Mutating a minibinder against a RelE/ParE family toxin

The target was a type II toxin-antitoxin system RelE/ParE family toxin from Longimicrobium sp.

Target sequence: MDDSVKVLTSPWYMLELRALPRDHQDQIQRKLIAFAAKGWSAAMADQTVKHLQDGIYELRVLAHGPAFRLLFFVVPGRRPRLIVVTTCAAKSLTLKRRLLDAEIRRAKGRRTAWMENDKKDEEGTDER

Starting binder sequence: SIESFFDRLRKLVSSKAKLEELTIKENEYGVYSLDVRFKRKNGEIEPIMLILHSPVPGGDFSNVPEEDIEADIRFFIKEIRRQLNRQ

Predicted structure:
């Protein structure tokens, strides 16, 4: 059984991450590493990761004070399981549903752009 | 050995892409992060991270089949190429 998770960060996520204070960056990256070490089934079972909508998933990160959402999707057909982190967003207590819907729409758009680039690379990936 | 794996990864990546920096770190439980920085034509440094989970406890790669290592390397090279082609 292969419960392994490979994690790839996107340029959009990296820009959002790098805008945060260093302590928050470190805590967020530590949680991504912990997710990869825990594996998919355990992370889903203990709600470290949960499905939000249409193949967009959430990893929640509690920092000292603020909370963050990392949104990601699973690349179809890859083994071991590959996820791509599209979004790093601060969790807001006010207008929570409206902000989450916007974050999900953004993640879906980023997924589309990423998948289109992945298709182009597959067409050009005959290995030498 | 884990050092041998890292050396092979560096050589293969360097042969396929021009990198500003490649840093490979072992984290807890044999989980590795590969931080890659390359310079785009506009001068911006583009960081990308790949996190790999060791298939063995404790991060010992001595018994990892060569084909699994090669598959991870091909995946990483593919992603570097994708980032190099974005402008």
């Amino acid at each position: 059984m292969d419960d392994s998770v490979k994690v790839l960060t996107s340029p959009w996520y990296m820009l959002e991450l790098r805008a945060l204070p260093r302590d928050h960056q470190d805590q967020i990256q530590r949680k991504l590493i912990a997710f990869a070490a825990k594996g998919w089934s355990a992370a889903m079972a203990d709600q470290t990761v949960k499905h939000l909508q249409d193949g967009i998933y959430e990893l929640r990160v509690l920092a000292h004070g603020p909370a963050f959402r990392l949104l990601f999707f699973v690349v179809p057909g890859r083994r071991p399981r590959l996820i791509v982190v599209t979004t790093c967003a601060a969790k807001s207590l006010t207008l929570k549903r409206r902000l989450l819907d916007a974050e999900i729409r953004r993640a879906k758009g980023r997924r589309t752009a990423w998948m289109e680039n992945d298709k182009k690379d597959e067409e050009g990936t005959d290995e030498r | 050995s884990i050092e041998s794996f890292f050396d092979r990864l560096r050589k293969l990546v360097s042969s396929k892409a021009k990198l500003e920096e490649l840093t490979i770190k072992e984290n807890e439980y044999g989980v590795y992060s590969l931080d890659v920085r390359f310079k785009r034509k506009n001068g911006e440094i583009e960081p990308i991270m790949l996190i790999l989970h060791s298939p063995v406890p404790g991060g010992d790669f001595s018994n990892v089949p060569e084909e699994d290592i090669e598959a991870d390397i091909r995946f990483f090279i593919k992603e570097i190429r994708r980032q190099l082609n974005r402008q």

All structures and binding outcomes here came from prediction, not from experiment.

1. The first mutant combined p.Tyr29Trp in a binder loop with p.Asp72Ser and p.Arg82Pro in helix 2. The starting design, the initial reference, had no reliable pose from which to read contacts. The mutant underperformed in silico. It also lacked a convincing pose, and proline may have disrupted the helix.

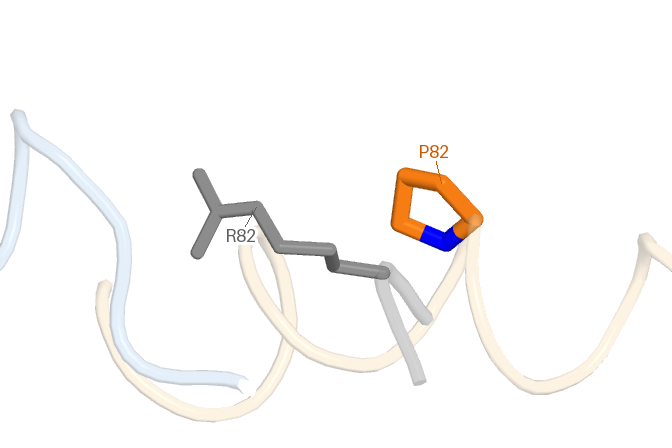
The p.Arg82Pro site, with the old binder overlaid on the new pose, the old side chain gray, the new one orange and no target residue (blue elsewhere) near enough to draw. Only one of the repeated predictions is pictured each time, with dashes for its possible hydrogen bonds; the text goes by what most predictions agree on, which may be fewer bonds.

2. Next came p.Glu46Gln in strand 3 and p.Arg82Lys in helix 2, neither site having defined contacts. Predicted binding was improved, and this became the reference. A pose emerged in which Gln46 grazed target Pro11 and Met14, while Lys82 lay against target Asn117, Asp118 and Asp121. Its salt bridge to Asp118 may have helped, though neither mutation was tested alone.

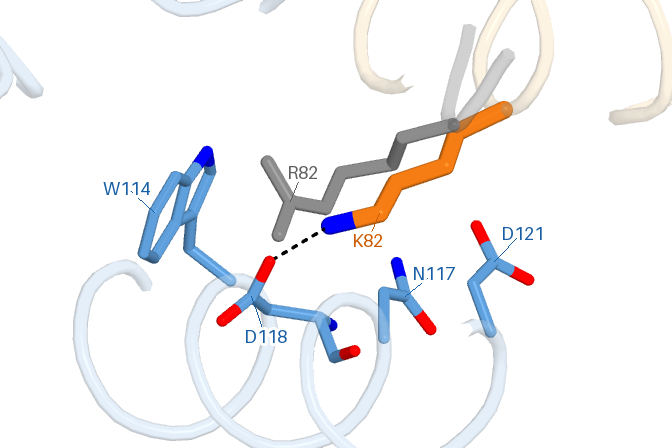
The p.Arg82Lys site with target Trp114, Asn117, Asp118 and Asp121.

3. The mutation p.Asn27Phe altered a strand 1 residue resting on target Ile33, and p.Gly30Pro a loop residue without steady contact. The pair came out ahead in the prediction and was kept. Phe27 offered Ile33 a plausibly better, hydrophobic partner, while Pro30 may have stiffened the loop. Binder His53 and Gln83 gained hydrogen bonds to the target backbone, although other contacts were lost.

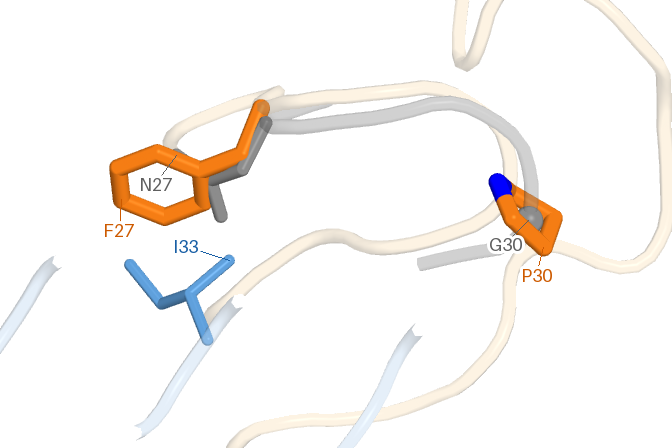
The p.Asn27Phe and p.Gly30Pro sites with target Ile33.

4. On its own, p.Tyr29Asn replaced a loop residue that had no lasting hold on the target. The modelled interface improved, making this the reference. Asn29 made no steady contact either, so the contacts left the gain unexplained.

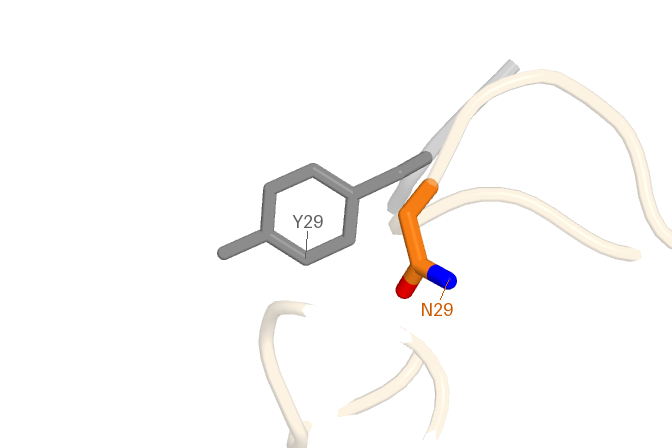
The p.Tyr29Asn site, with no target residue near enough to draw.

5. In strand 3, p.Ile48Met changed a residue brushing target Leu8 and Thr9, and p.Leu52Arg one lying against target Lys6. By the model, this mutant was far less likely to bind, and it was dropped. Met48 kept the light contacts, but Arg52 put a positive charge beside Lys6, suggesting repulsion. Binder Glu79 also lost its hydrogen bond to target Trp114.

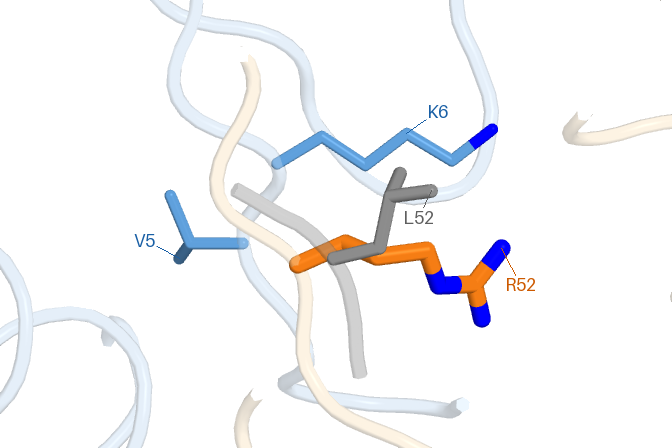
The p.Leu52Arg site with target Val5 and Lys6.

6. Helix 2 received p.Phe75Trp and p.Gln83Val. Phe75 had rested on target Arg78 and Leu82, and Gln83 on target Pro11. Predicted binding was sharply reduced, so the reference stood. No reliable pose remained; the larger ring may have fitted poorly, or valine may have weakened the helix.

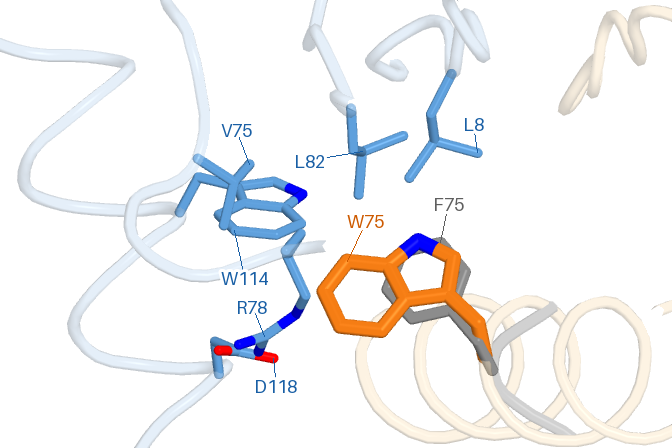
The p.Phe75Trp site with target residues including Leu8, Arg78, Leu82 and Trp114.

7. This mutant carried p.Met49Arg and p.Glu79Leu. Met49 had paired its backbone with target Thr9 and touched target Gln29, while Glu79 had contacted target Leu8 and hydrogen-bonded to target Trp114. The mutant came out far behind in the prediction and was discarded. It had no dependable pose, perhaps because a charge entered a packed site or because leucine could not supply that hydrogen bond.

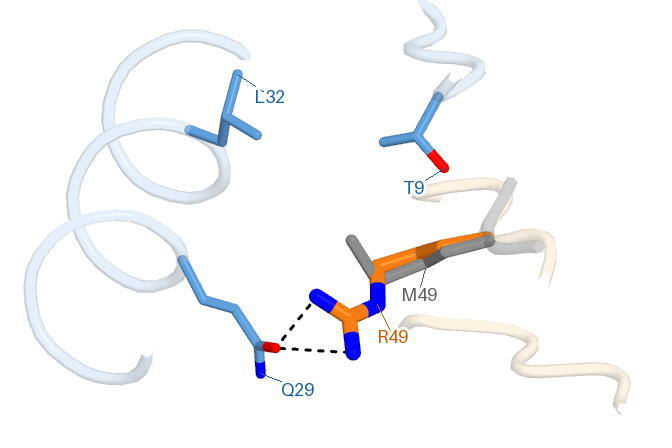
The p.Met49Arg site with target Thr9, Gln29 and Leu32.

8. The mutations p.Lys39Ile, p.Gln46Val and p.Gln83Phe came together. Lys39 in strand 2 had no steady partner, Gln46 skimmed target Pro11, and Gln83 leaned on that same proline. The mutant outperformed the reference in silico and replaced it. The new residues kept this pattern, and binder Pro47 traded contact with target Arg18 for Pro11. More nonpolar surface around Pro11 may have helped.

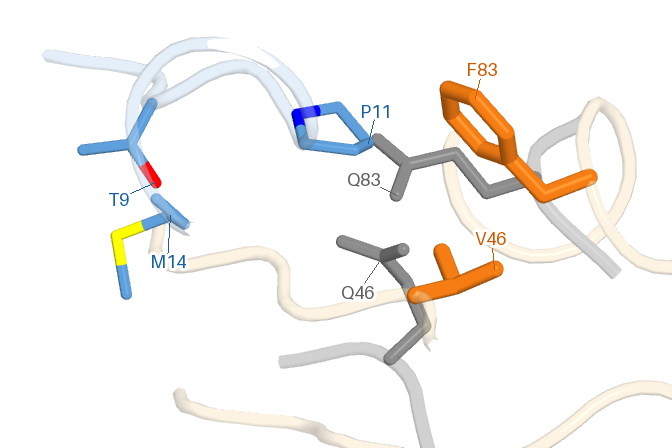
The p.Gln83Phe and p.Gln46Val sites with target Thr9, Pro11 and Met14.

9. With p.His53Ile and p.Asp72Trp, the binder exchanged a strand 3 residue touching target Ala37 and a helix 2 residue salt-bridged to target Lys6. The modelled interface deteriorated severely, and neither mutation was kept. No clear pose survived. Losing the charge pair was a plausible cause, though the histidine could also have mattered.

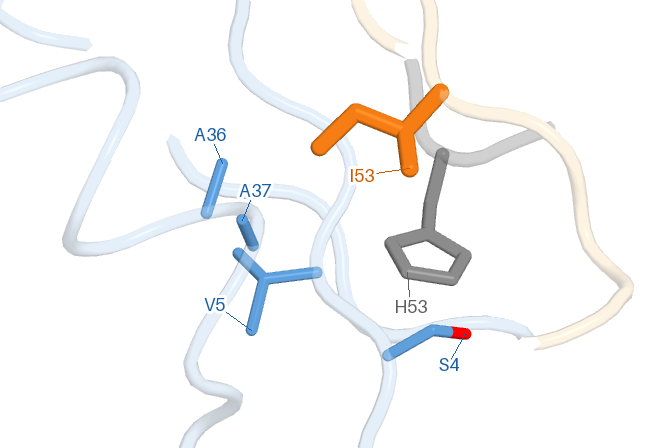
The p.His53Ile site with target Ser4, Val5, Ala36 and Ala37.

10. Next, p.Ile48Leu, p.His53Ala and p.Arg81Lys were combined. Ile48 had lightly touched target Leu8, Thr9 and Pro11, His53 had rested on target Ala37, and Arg81 had no steady partner. This mutant underperformed badly in silico and was set aside. Leu48 settled against target Ser10 and Pro11, and Lys81 stayed free. Ala53 only grazed target Ala36 and Ala37, making its lost bulk the likeliest cause.

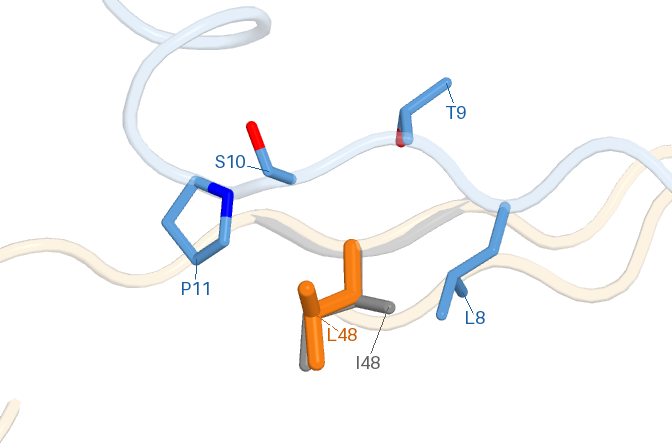
The p.Ile48Leu site with target Leu8, Thr9, Ser10 and Pro11.

11. In helix 2, p.Ile77Arg altered a residue without steady contact, and p.Phe83Glu one lying on target Pro11. Predicted binding was essentially unchanged, and the reference stayed. Arg77 found no partner, while Glu83 still met Pro11, suggesting that this contact did not require an aromatic ring.

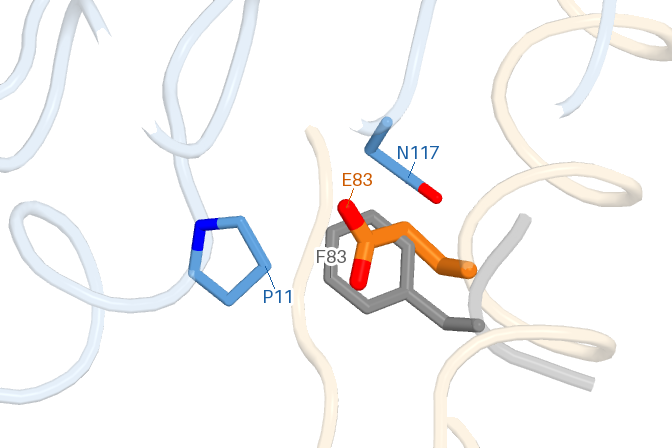
The p.Phe83Glu site with target Pro11 and Asn117.

12. The same helix then received p.Ile69Val and p.Asp72Ile. Ile69 had no regular target contact, whereas Asp72 formed the salt bridge to target Lys6. The mutant fell far behind in the prediction and was dropped. Neither new residue engaged the target steadily, and binder Leu52 lost Lys6 while Phe75 moved against it. As in mutant 9, removing the aspartate probably contributed.

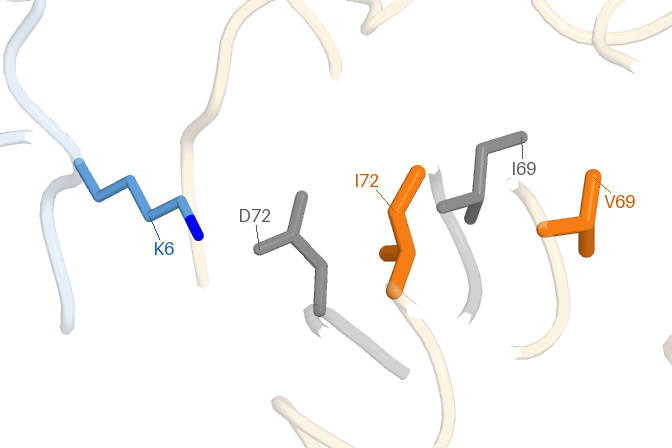
The p.Asp72Ile and p.Ile69Val sites with target Lys6.

13. Here p.Ile48Leu returned alongside p.Leu52Val. Ile48 had brushed target Leu8, Thr9 and Pro11, and Leu52 had lain against target Lys6. The model judged this mutant more likely to bind, and it became the reference. Leu48 sat more firmly on Pro11, and Val52, well suited to a strand, retained Lys6. Binder His53 and Arg81 gained contacts with target Ala36 and Glu127, respectively. Leu48 thus seemed an unlikely culprit in mutant 10.

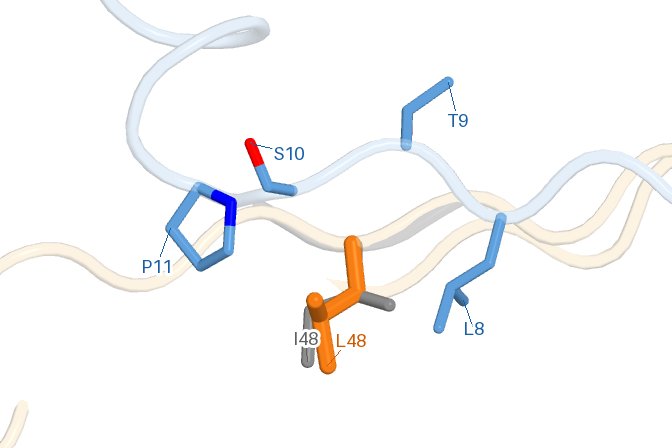
The p.Ile48Leu site with target Leu8, Thr9, Ser10 and Pro11.

14. This mutant joined p.Val46Leu, p.Arg81Trp and p.Phe83Lys. Val46 and Phe83 had both touched target Pro11, and Arg81 had touched target Glu127. Predicted binding was greatly reduced, and the reference was retained. With no trustworthy pose left, the loss could not be traced to any one mutation.

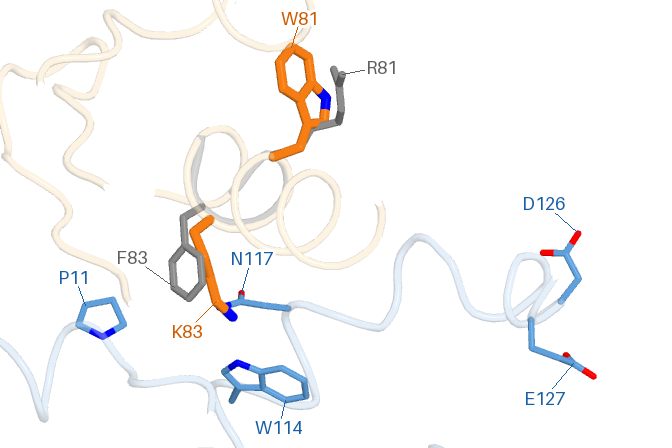
The p.Phe83Lys and p.Arg81Trp sites with target Pro11, Trp114, Asn117, Asp126 and Glu127.

15. The mutations p.Met49Trp and p.Phe75Glu replaced the methionine nestled among target Thr9, Met14 and Gln29, and the ring on target Leu82. The modelled interface deteriorated markedly, so both were discarded. The pose became uncertain. Tryptophan may have been too bulky, and glutamate was probably a poor partner for leucine.

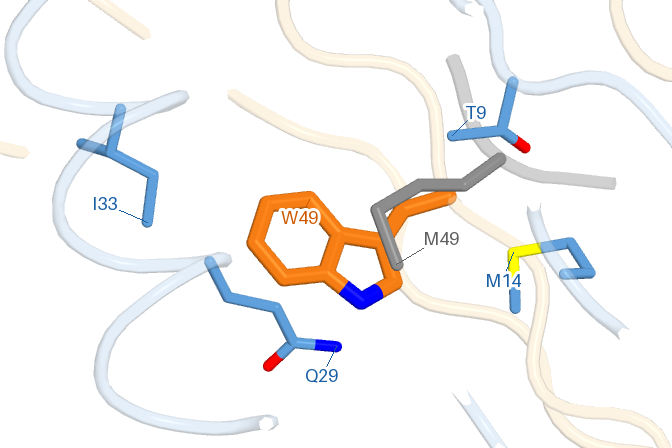
The p.Met49Trp site with target Thr9, Met14, Gln29 and Ile33.

16. The pair p.Ile77Arg and p.Phe83Glu reappeared with p.Arg81Lys. Ile77 had no steady partner, Arg81 touched target Glu127, and Phe83 rested on target Pro11. This combination came out ahead in the prediction and was adopted. Glu83 kept Pro11, while Arg77 and Lys81 made no lasting contact, leaving the gain unexplained. Because the reference had changed since mutant 11, Lys81 alone could not be credited.

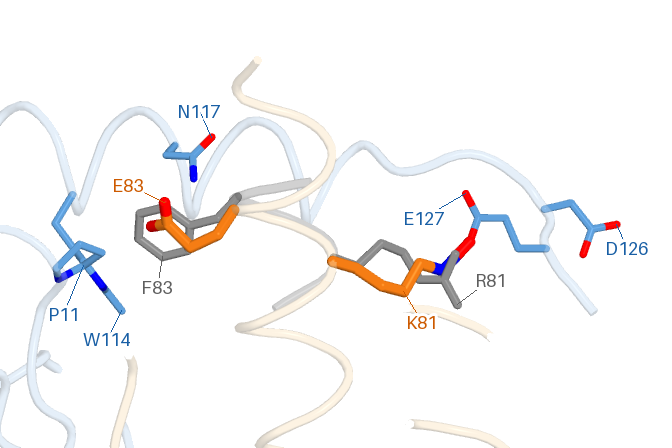
The p.Phe83Glu and p.Arg81Lys sites with target Pro11, Trp114, Asn117, Asp126 and Glu127.

17. The mutation p.Phe27Thr changed the ring on target Ile33, and p.Arg37Tyr a strand 2 residue near the like-charged target Arg18. The mutant underperformed heavily in silico and was not kept. Thr27 still touched Ile33, Tyr37 had no steady partner, and binder Asn29 lost a contact it had acquired with target Ala37. Reduced hydrophobic cover on Ile33 may have outweighed any relief from repulsion.

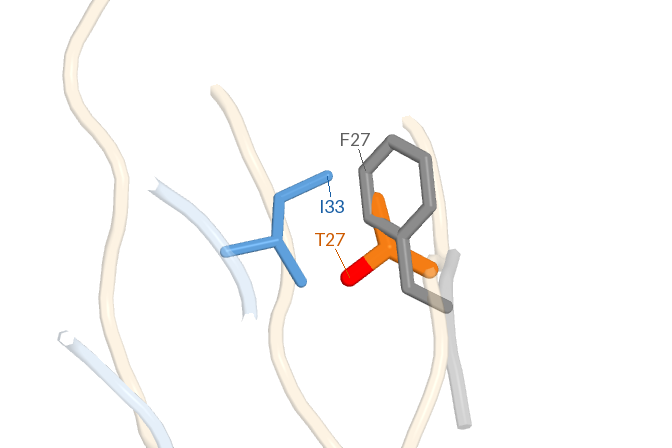
The p.Phe27Thr site with target Ile33.

Mutant 16 was the best design overall, far outperforming the start in silico, with a confidently predicted interface.

Final binder sequence: SIESFFDRLRKLVSSKAKLEELTIKEFENPVYSLDVRFIRKNGEIVPLMLIVHSPVPGGDFSNVPEEDIEADIRFFRKEIKKELNRQ

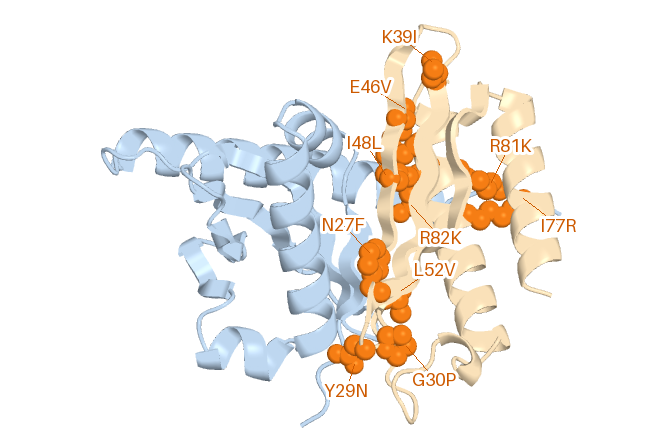
The final complex, with the target pale blue, the binder pale orange and side chains differing from the start as orange spheres.

The predictions favored a binder strand paired with the target's, through backbone hydrogen bonds from binder Met49 to target Thr9 and binder Ile51 to target Val7. Around it they favored nonpolar binder side chains: Val46, Pro47 and Leu48 on target Pro11, Val52 along target Lys6, Phe27 on target Ile33 and Phe75 on target Leu82. Binder His53 covered target Ala36 and Ala37, and binder Glu79 met target Leu8. Complementary charges joined binder Asp72 to target Lys6 and binder Lys82 to target Asp118, while binder position 83 accepted glutamine, phenylalanine or glutamate.

The predictions disfavored a positive charge at binder position 52, loss of Asp72, smaller residues at 27 or 53, and tryptophan or charged residues at 49 or 75. Each was tested only alongside other mutations, so these cautions remained inferences.